Researcher: The target is a DUF559 domain-containing protein from Aliivibrio: MTLIYNKSKHKTLRQKLRSEVPTAERVLWNKLRRNQLNVKFRRQYGIGRYVCDFYNAEYKLVIELDGDSHFTPEAENYDAIRNEYMRNLGMSVLRFTNQDIMNNINGVIEFILIHIDQLKSE

The starting nanobody, numbered sequentially along its chain, is: EVQLLESGGGEVQPGGSLRLSCAASGFTISSYDTSWYRQAPGKQREWVSTITTNGKAAYAESVKGRFTISRDNAKNTLYLQMSSLRAEDTAVYYCAKQKPGSGFSISGVDSWGQGTLVTVKP

A model of the two together, with the target as the first chain:
């Protein structure tokens, strides 16, 4: 299990993603960073062969931001395979669009807190 | 066959109230996160509110404090109580069933209703 989370070979991909989608990711990170929700999130965290936008290890919670480029059949297939991989590791995945973040950041935070509370009760 | 049938839309003056209903069939409403979305003419469909399987609710900032999502498990029906309505609330309102684990992301909706029109007139 531990070896799956140490994937230095994904560094270049993580760097690229950060440079290409800074606005929505930055808005959400500004609300997650520094334990603001009383849980620790990391950005661009490698889990196996995939890089997650945000990850909380305590509750195994993955948060993904969907851009418009994720609406092709190939992207949908990759998302399905990726989600199954994450779920087989015991991860919970929450997905938000860039519009969710930019227009509804407080609602996004509220939903994240609701989901964390559900995971605590399991 | 999953079906979602919205009702309760209509014309109302600013400051008025309406209650929307969404009768669900083909699935148990308490077993899935369910949401309201809305789409104003010429605009993208936007998230309004979600109620989780555990009965917790999240709201878009623009409606928080004015709208209340709820459900009646015996009637298999989702509700949206709207109060203090404003001109910008004019839209077609859609009931949505969320895929397990997808949160309130629009990409996680697997079933939509046909919508009910709410018009707030000056």
């Amino acid at each position: 299990m531990t070896l799956i989370y140490n994937k230095s070979k994904h560094k270049t991909l993580r760097q690229k993603l950060r440079s290409e989608v800074p606005t929505a990711e930055r808005v959400l990170w500004n609300k997650l960073r520094r334990n603001q929700l009383n849980v620790k999130f990391r950005r661009q965290y490698g889990i196996g062969r995939y890089v997650c936008d945000f990850y909380n290890a305590e509750y195994k919670l993955v948060i993904e931001l969907d851009g418009d480029s994720h609406f092709t059949p190939e992207a949908e297939n990759y998302d399905a395979i990726r989600n199954e991989y994450m779920r087989n590791l015991g991860m919970s995945v929450l997905r938000f669009t860039n519009q969710d973040i930019m227009n509804n950041i407080n609602g996004v935070i509220e939903f994240i807190l609701i989901h964390i509370d559900q995971l605590k009760s399991e | 066959e999953v079906q979602l049938l919205e009702s309760g839309g209509g014309e109302v003056q600013p400051g008025g109230s309406l209650r929307l209903s969404c009768a669900a069939s083909g699935f148990t409403i308490s077993s899935y996160d369910t949401s309201w979305y809305r789409q104003a003419p010429g605009k993208q469909r936007e998230w309004v509110s979600t109620i989780t399987t555990n009965g917790k609710a999240a709201y878009a900032e623009s409606v928080k404090g004015r709208f209340t999502i709820s459900r009646d498990n015996a009637k298999n029906t989702l509700y949206l109580q709207m109060s203090s309505l404003r001109a910008e609330d004019t839209a077609v309102y859609y009931c949505a069933k969320q895929k397990p684990g997808s949160g309130f992301s629009i990409s996680g909706v697997d079933s939509w209703g046909q919508g009910t029109l709410v018009t707030v007139k000056p």

Modeller: All structures and outcomes here come from computed predictions, not from measurements.

Researcher: The first step pairs A58F in CDR2 with I106A in CDR3. What happens?

Modeller: The variant is a far poorer predicted binder, so the start remains the incumbent. Binder A58 rests against target E110 and F111, while I106 has no steady contact. The variant cannot be placed reliably. Phenylalanine may be too bulky here, but either mutation could be responsible.

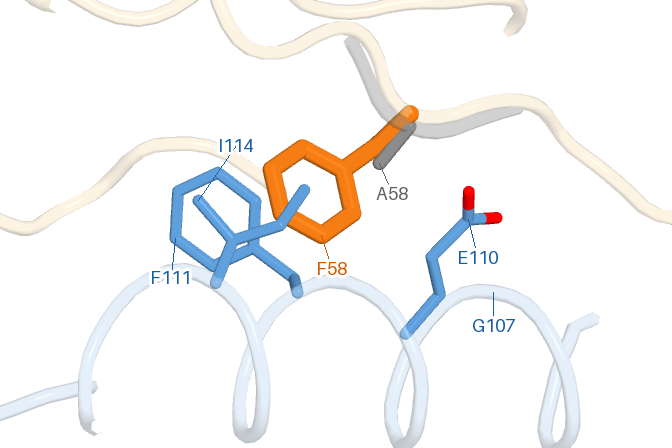
A58F laid onto the earlier pose, with the old side chain gray, the new one orange, and target G107, E110, F111 and I114 blue. The close-ups each come from a single predicted structure, whose polar contacts are dashed; the discussion ignores those that don't recur across predictions.

Researcher: What about K56M in CDR2 with G101W in CDR3?

Modeller: That pair comes out behind in the prediction. Binder K56 lies against target I114, and G101 grazes target V93 and L94. No dependable pose emerges afterwards, and the two effects cannot be separated.

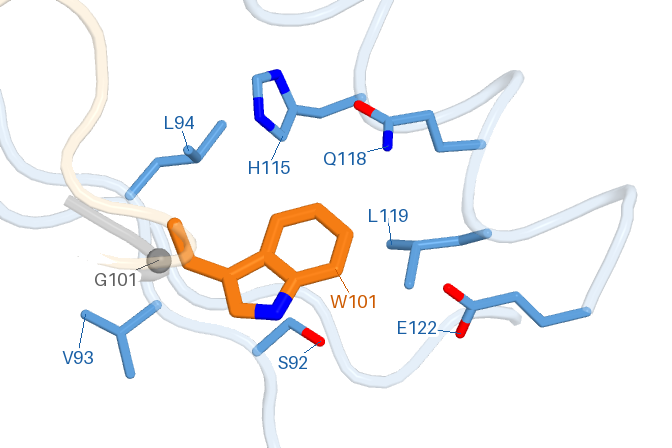
G101W with nearby target residues, including V93, L94 and H115.

Researcher: And Y59E alone, in CDR2?

Modeller: It is expected to reduce affinity. The tyrosine only brushes target G107 and E110, and the variant's placement is uncertain, so the contacts do not explain the loss.

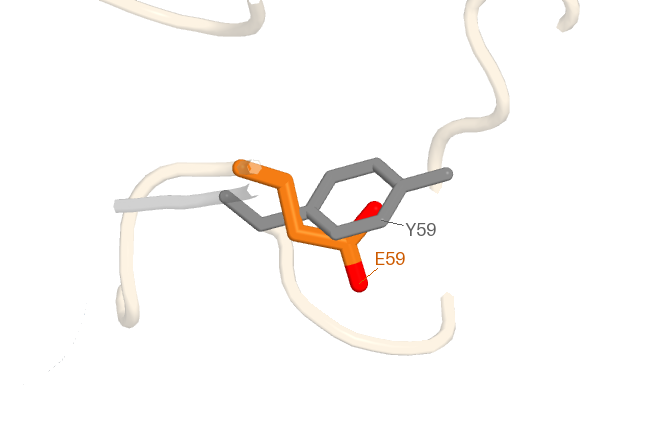
Y59E, with no target residue close enough to draw.

Researcher: How does G103L in CDR3 fare?

Modeller: It is predicted to bind far more weakly. The glycine lightly touches target L94 and F111, and with leucine there is no convincing pose. The loop may lack room for a side chain, or need a backbone shape that glycine adopts most easily.

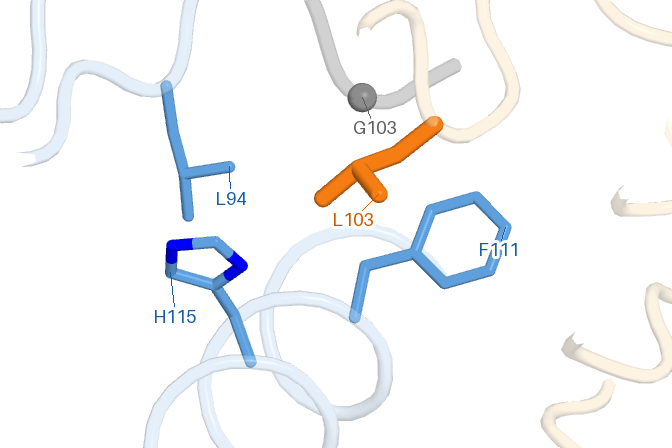
G103L beside target L94, F111 and H115.

Researcher: Suppose K56W is combined with P100Q in CDR3.

Modeller: This gives a poorer predicted binder. Tryptophan replaces the flexible, charged lysine beside target I114, while binder P100 has no consistent contact but may stiffen the loop. Without a trustworthy pose, the cause stays open.

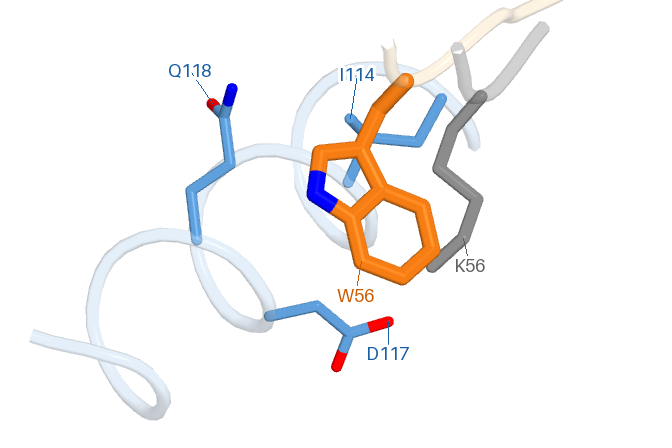
K56W near target I114, D117 and Q118.

Researcher: What do K56R and A58I do together in CDR2?

Modeller: They are expected to enhance affinity, and this variant becomes the incumbent. Binder R56 keeps the contact with target I114 and adds a salt bridge to D117. Binder I58 reaches target G107 and I114 as well as E110 and F111, although binder T50 and F104 lose their packing against F111. Arginine's reach and isoleucine's branched hydrocarbon plausibly suit this helix, with its mix of acidic and hydrophobic residues, but neither mutation can take the credit alone.

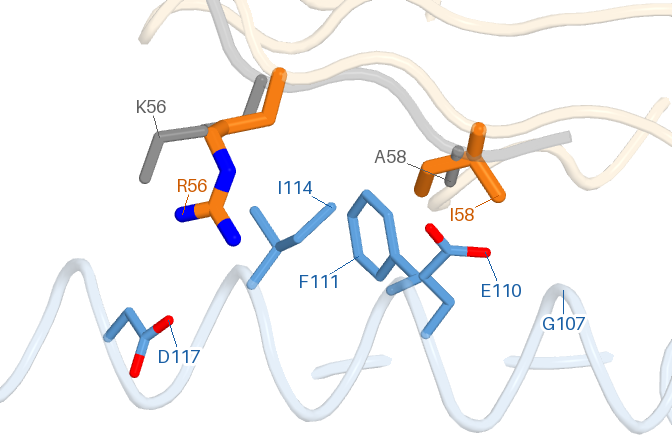
K56R and A58I with target G107, E110, F111, I114 and D117.

Researcher: On that background, what comes of N54L in CDR2 with G103I?

Modeller: The pair is predicted to destabilize the complex greatly. Binder N54 sits against target Q118, and G103 skims target F111. The variant has no reliable pose. The earlier leucine result casts suspicion on position 103, though N54L may contribute.

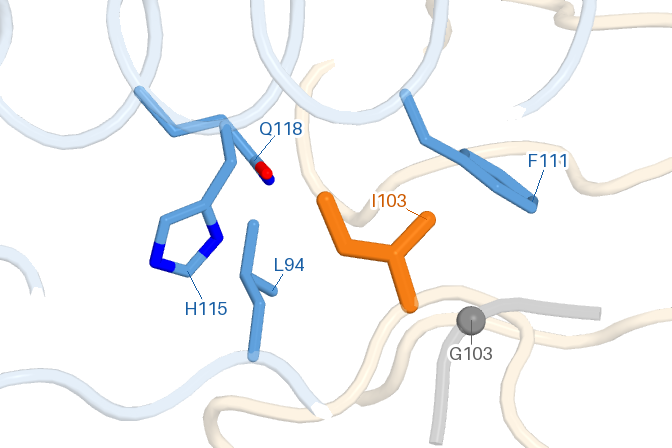
G103I among target L94, F111, H115 and Q118.

Researcher: What does Q98K in CDR3 do?

Modeller: It comes out far ahead in the prediction and joins R56 and I58 in the incumbent. Neither glutamine nor lysine makes a steady target contact, but the interface changes elsewhere. Binder G103 gains a hydrogen bond to target R95, backbone to backbone. Binder F104 gains a backbone hydrogen bond to target D100 and meets F111 again, while framework E61 loses its hydrogen bond to target N106. The lysine probably acts indirectly, by changing how CDR3 sits.

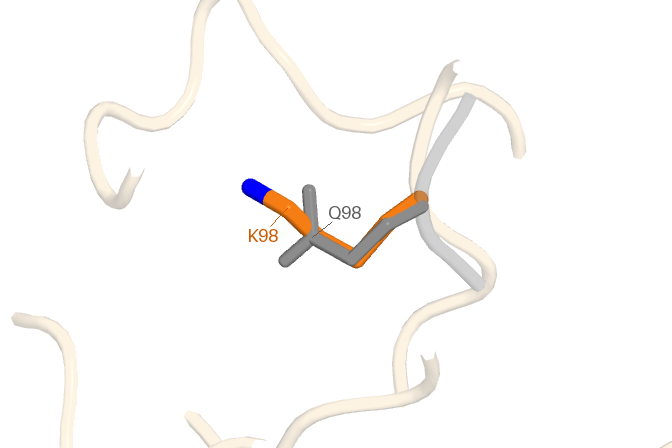
Q98K, with no target residue near enough to show.

Researcher: How about D33V in CDR1 with I58N?

Modeller: Predicted binding is much weaker, with no credible pose. Binder D33 only grazes target F111, whereas I58 covers target G107, E110, F111 and I114. Polar asparagine may be a poor match for that largely nonpolar patch, but this step does not isolate it.

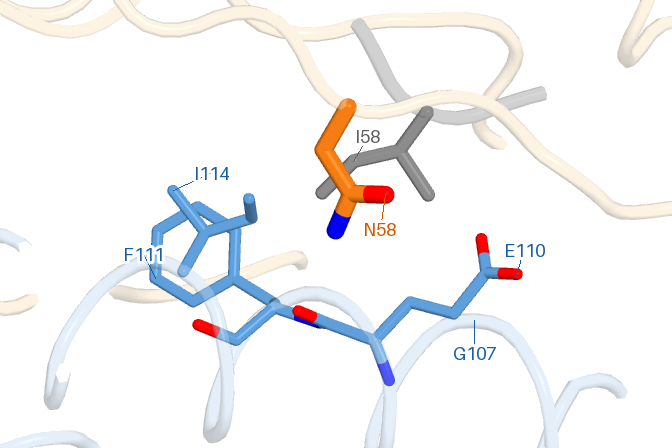
I58N facing target G107, E110, F111 and I114.

Researcher: And G101H together with G103V?

Modeller: They are expected to reduce affinity sharply. In the incumbent, both glycines hydrogen-bond through their backbones to the backbone of target R95, on a strand. The variant cannot be positioned with confidence. Added side chains could keep the loop from approaching that strand closely enough.

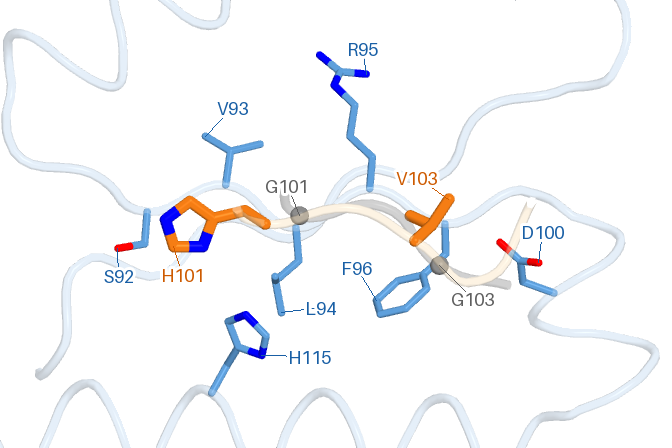
G101H and G103V near target V93, L94, R95 and F96.

Researcher: What if G103I is made by itself?

Modeller: It falls far behind the incumbent in the prediction. Glycine's bond to target R95 gives way to an unresolved pose, and here no second mutation shares the blame. Together with G103L, this suggests that the position cannot accommodate bulk, even with hydrophobic target residues nearby.

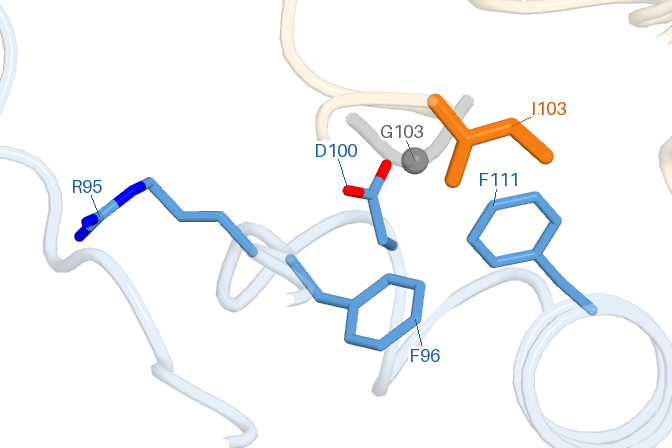
G103I beside target R95, F96, D100 and F111.

Researcher: What is the effect of F104A in CDR3?

Modeller: The result is a much poorer predicted binder. Besides its backbone bond to target D100, the phenylalanine nestles against target N104, G107, V108 and F111. Alanine yields no dependable pose, presumably because a methyl group cannot fill the space the ring occupies.

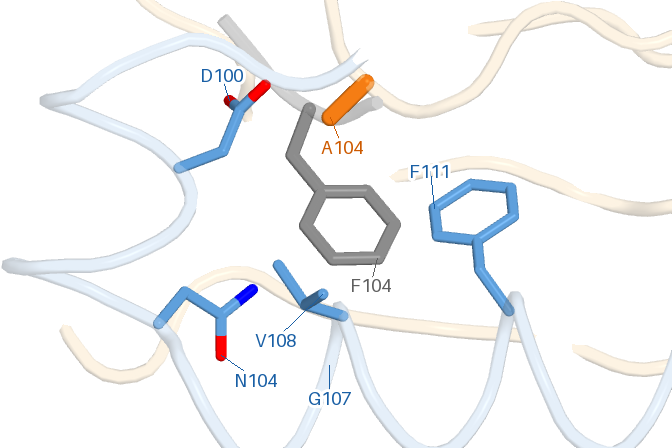
Binder F104A with target D100, N104, G107, V108 and F111.

Researcher: Where does G101D land?

Modeller: It is predicted to bind more weakly, and the pose shifts. The aspartate lies against target S92 and H115 in place of glycine's bond to R95. Binder G103 also loses its bond to R95, R56 its salt bridge to target D117, and T52 its contact with target F111. In exchange, binder F104 bonds to the R95 backbone and meets target F96, and binder E61 gains a backbone hydrogen bond with target N104. These gains apparently do not cover the losses.

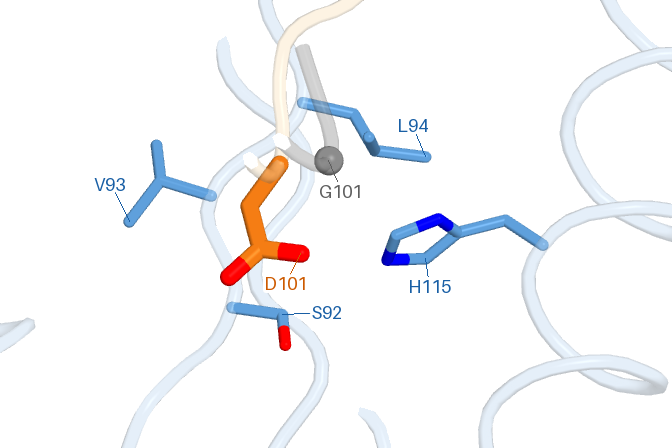
G101D, with the old binder laid onto the new pose, near target S92, V93, L94 and H115.

Researcher: What about S107L, further along CDR3?

Modeller: That mutation is predicted to destabilize the complex. Leucine touches F71 in a target loop just as serine does, but binder S105 loses hydrogen bonds to target T97 and D100. The larger side chain may nudge that nearby serine out of position.

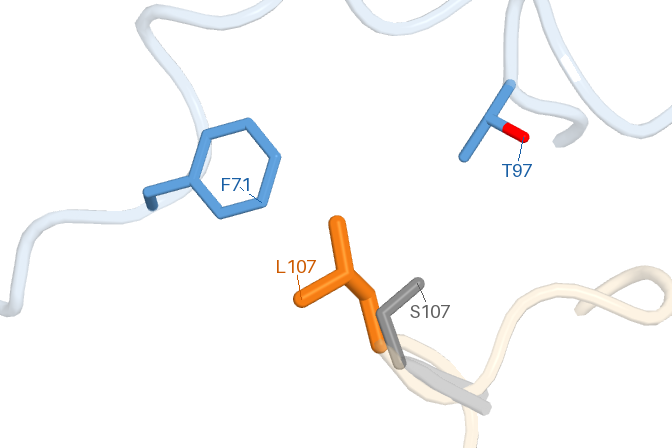
Binder S107L beside target F71 and T97.

Researcher: How does F104E compare with the incumbent?

Modeller: It is expected to reduce affinity greatly, and its placement is unclear. Glutamate replaces the ring next to target V108 and F111 with a charge, which would probably be costly to bury there.

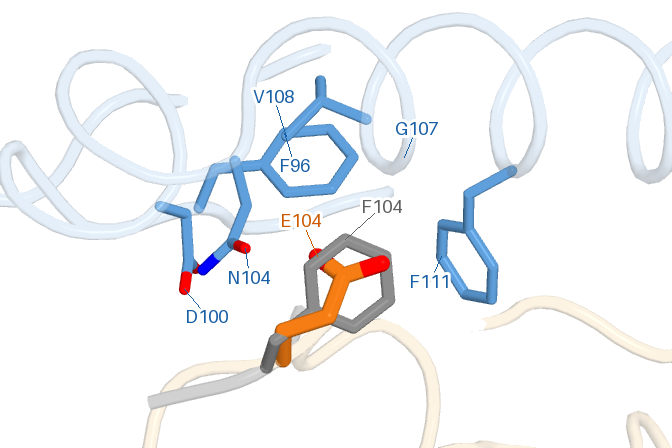
F104E laid onto the earlier pose, with target residues including F96, D100, V108 and F111.

Researcher: And D33P combined with I58F?

Modeller: The prediction puts this pair far behind, without a reliable pose. Proline could distort CDR1 where binder D33 brushes target F111, and a rigid ring may not fit where I58 meets the target helix. Both steps with phenylalanine at 58 fare badly, but each carries a second mutation.

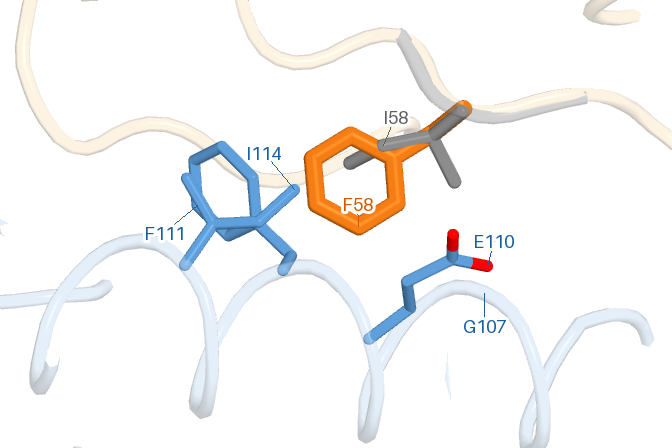
I58F laid onto the earlier pose, against target G107, E110, F111 and I114.

Researcher: What happens with F104Y?

Modeller: It is predicted to bind far more weakly, with no well-defined pose. Tyrosine keeps the ring that lies against target G107, V108 and F111 and adds only a hydroxyl. Alongside alanine and glutamate, this suggests a snug, nonpolar site that needs filling but tolerates little extra length or polarity.

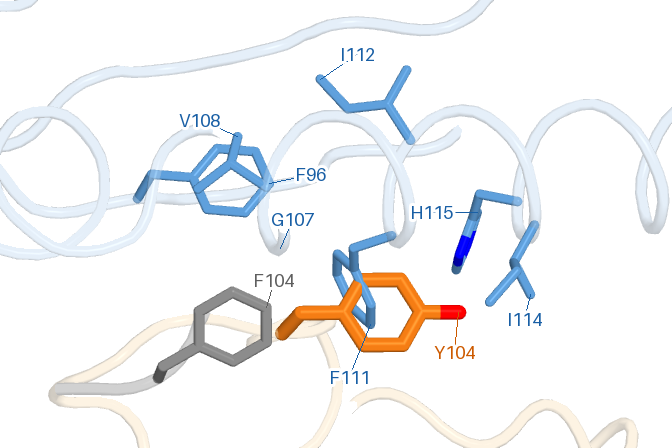
F104Y laid onto the earlier pose, among target residues including F96, V108, F111 and I112.

Researcher: Which design is best overall?

Modeller: The one carrying K56R, A58I and Q98K is a far better predicted binder than the start, and its interface is modelled with confidence. Its sequence is: EVQLLESGGGEVQPGGSLRLSCAASGFTISSYDTSWYRQAPGKQREWVSTITTNGRAIYAESVKGRFTISRDNAKNTLYLQMSSLRAEDTAVYYCAKKKPGSGFSISGVDSWGQGTLVTVKP

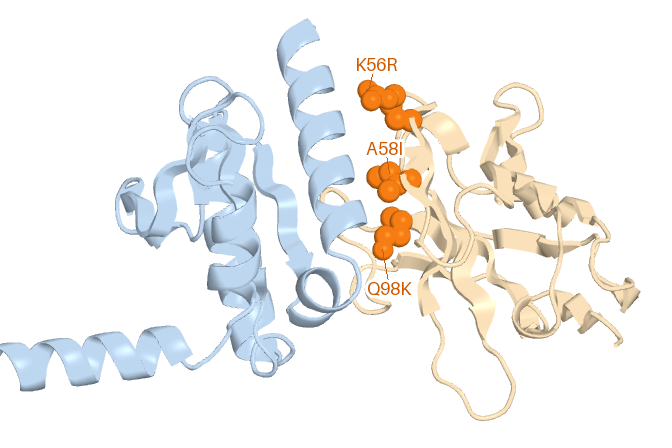
The whole final complex, with the target pale blue, the binder pale orange, and the side chains from K56R, A58I and Q98K as orange spheres.

Researcher: So what does this target want from a binder?

Modeller: Along the target helix, the predictions favor a branched hydrophobic residue at binder 58 against G107, E110, F111 and I114, together with arginine at binder 56 reaching target D117. Binder T52 adds packing on target F111 and I114, and framework W47 on target N104.

In CDR3, they favor glycines at 101 and 103 pairing with the backbone of target R95, and phenylalanine at 104 against target V108 and F111. Small polar residues complete the loop's contacts, with binder S105 bonding to target T97 and D100 and binder S107 beside target F71. Lysine at binder 98 is favored despite making no steady contact.

The predictions argue against bulk at binder 103, aspartate at 101, leucine at 107, glutamate at 59, and a smaller or more polar residue at 104. Phenylalanine and asparagine at 58 also look unfavorable, though that evidence comes only from paired mutations.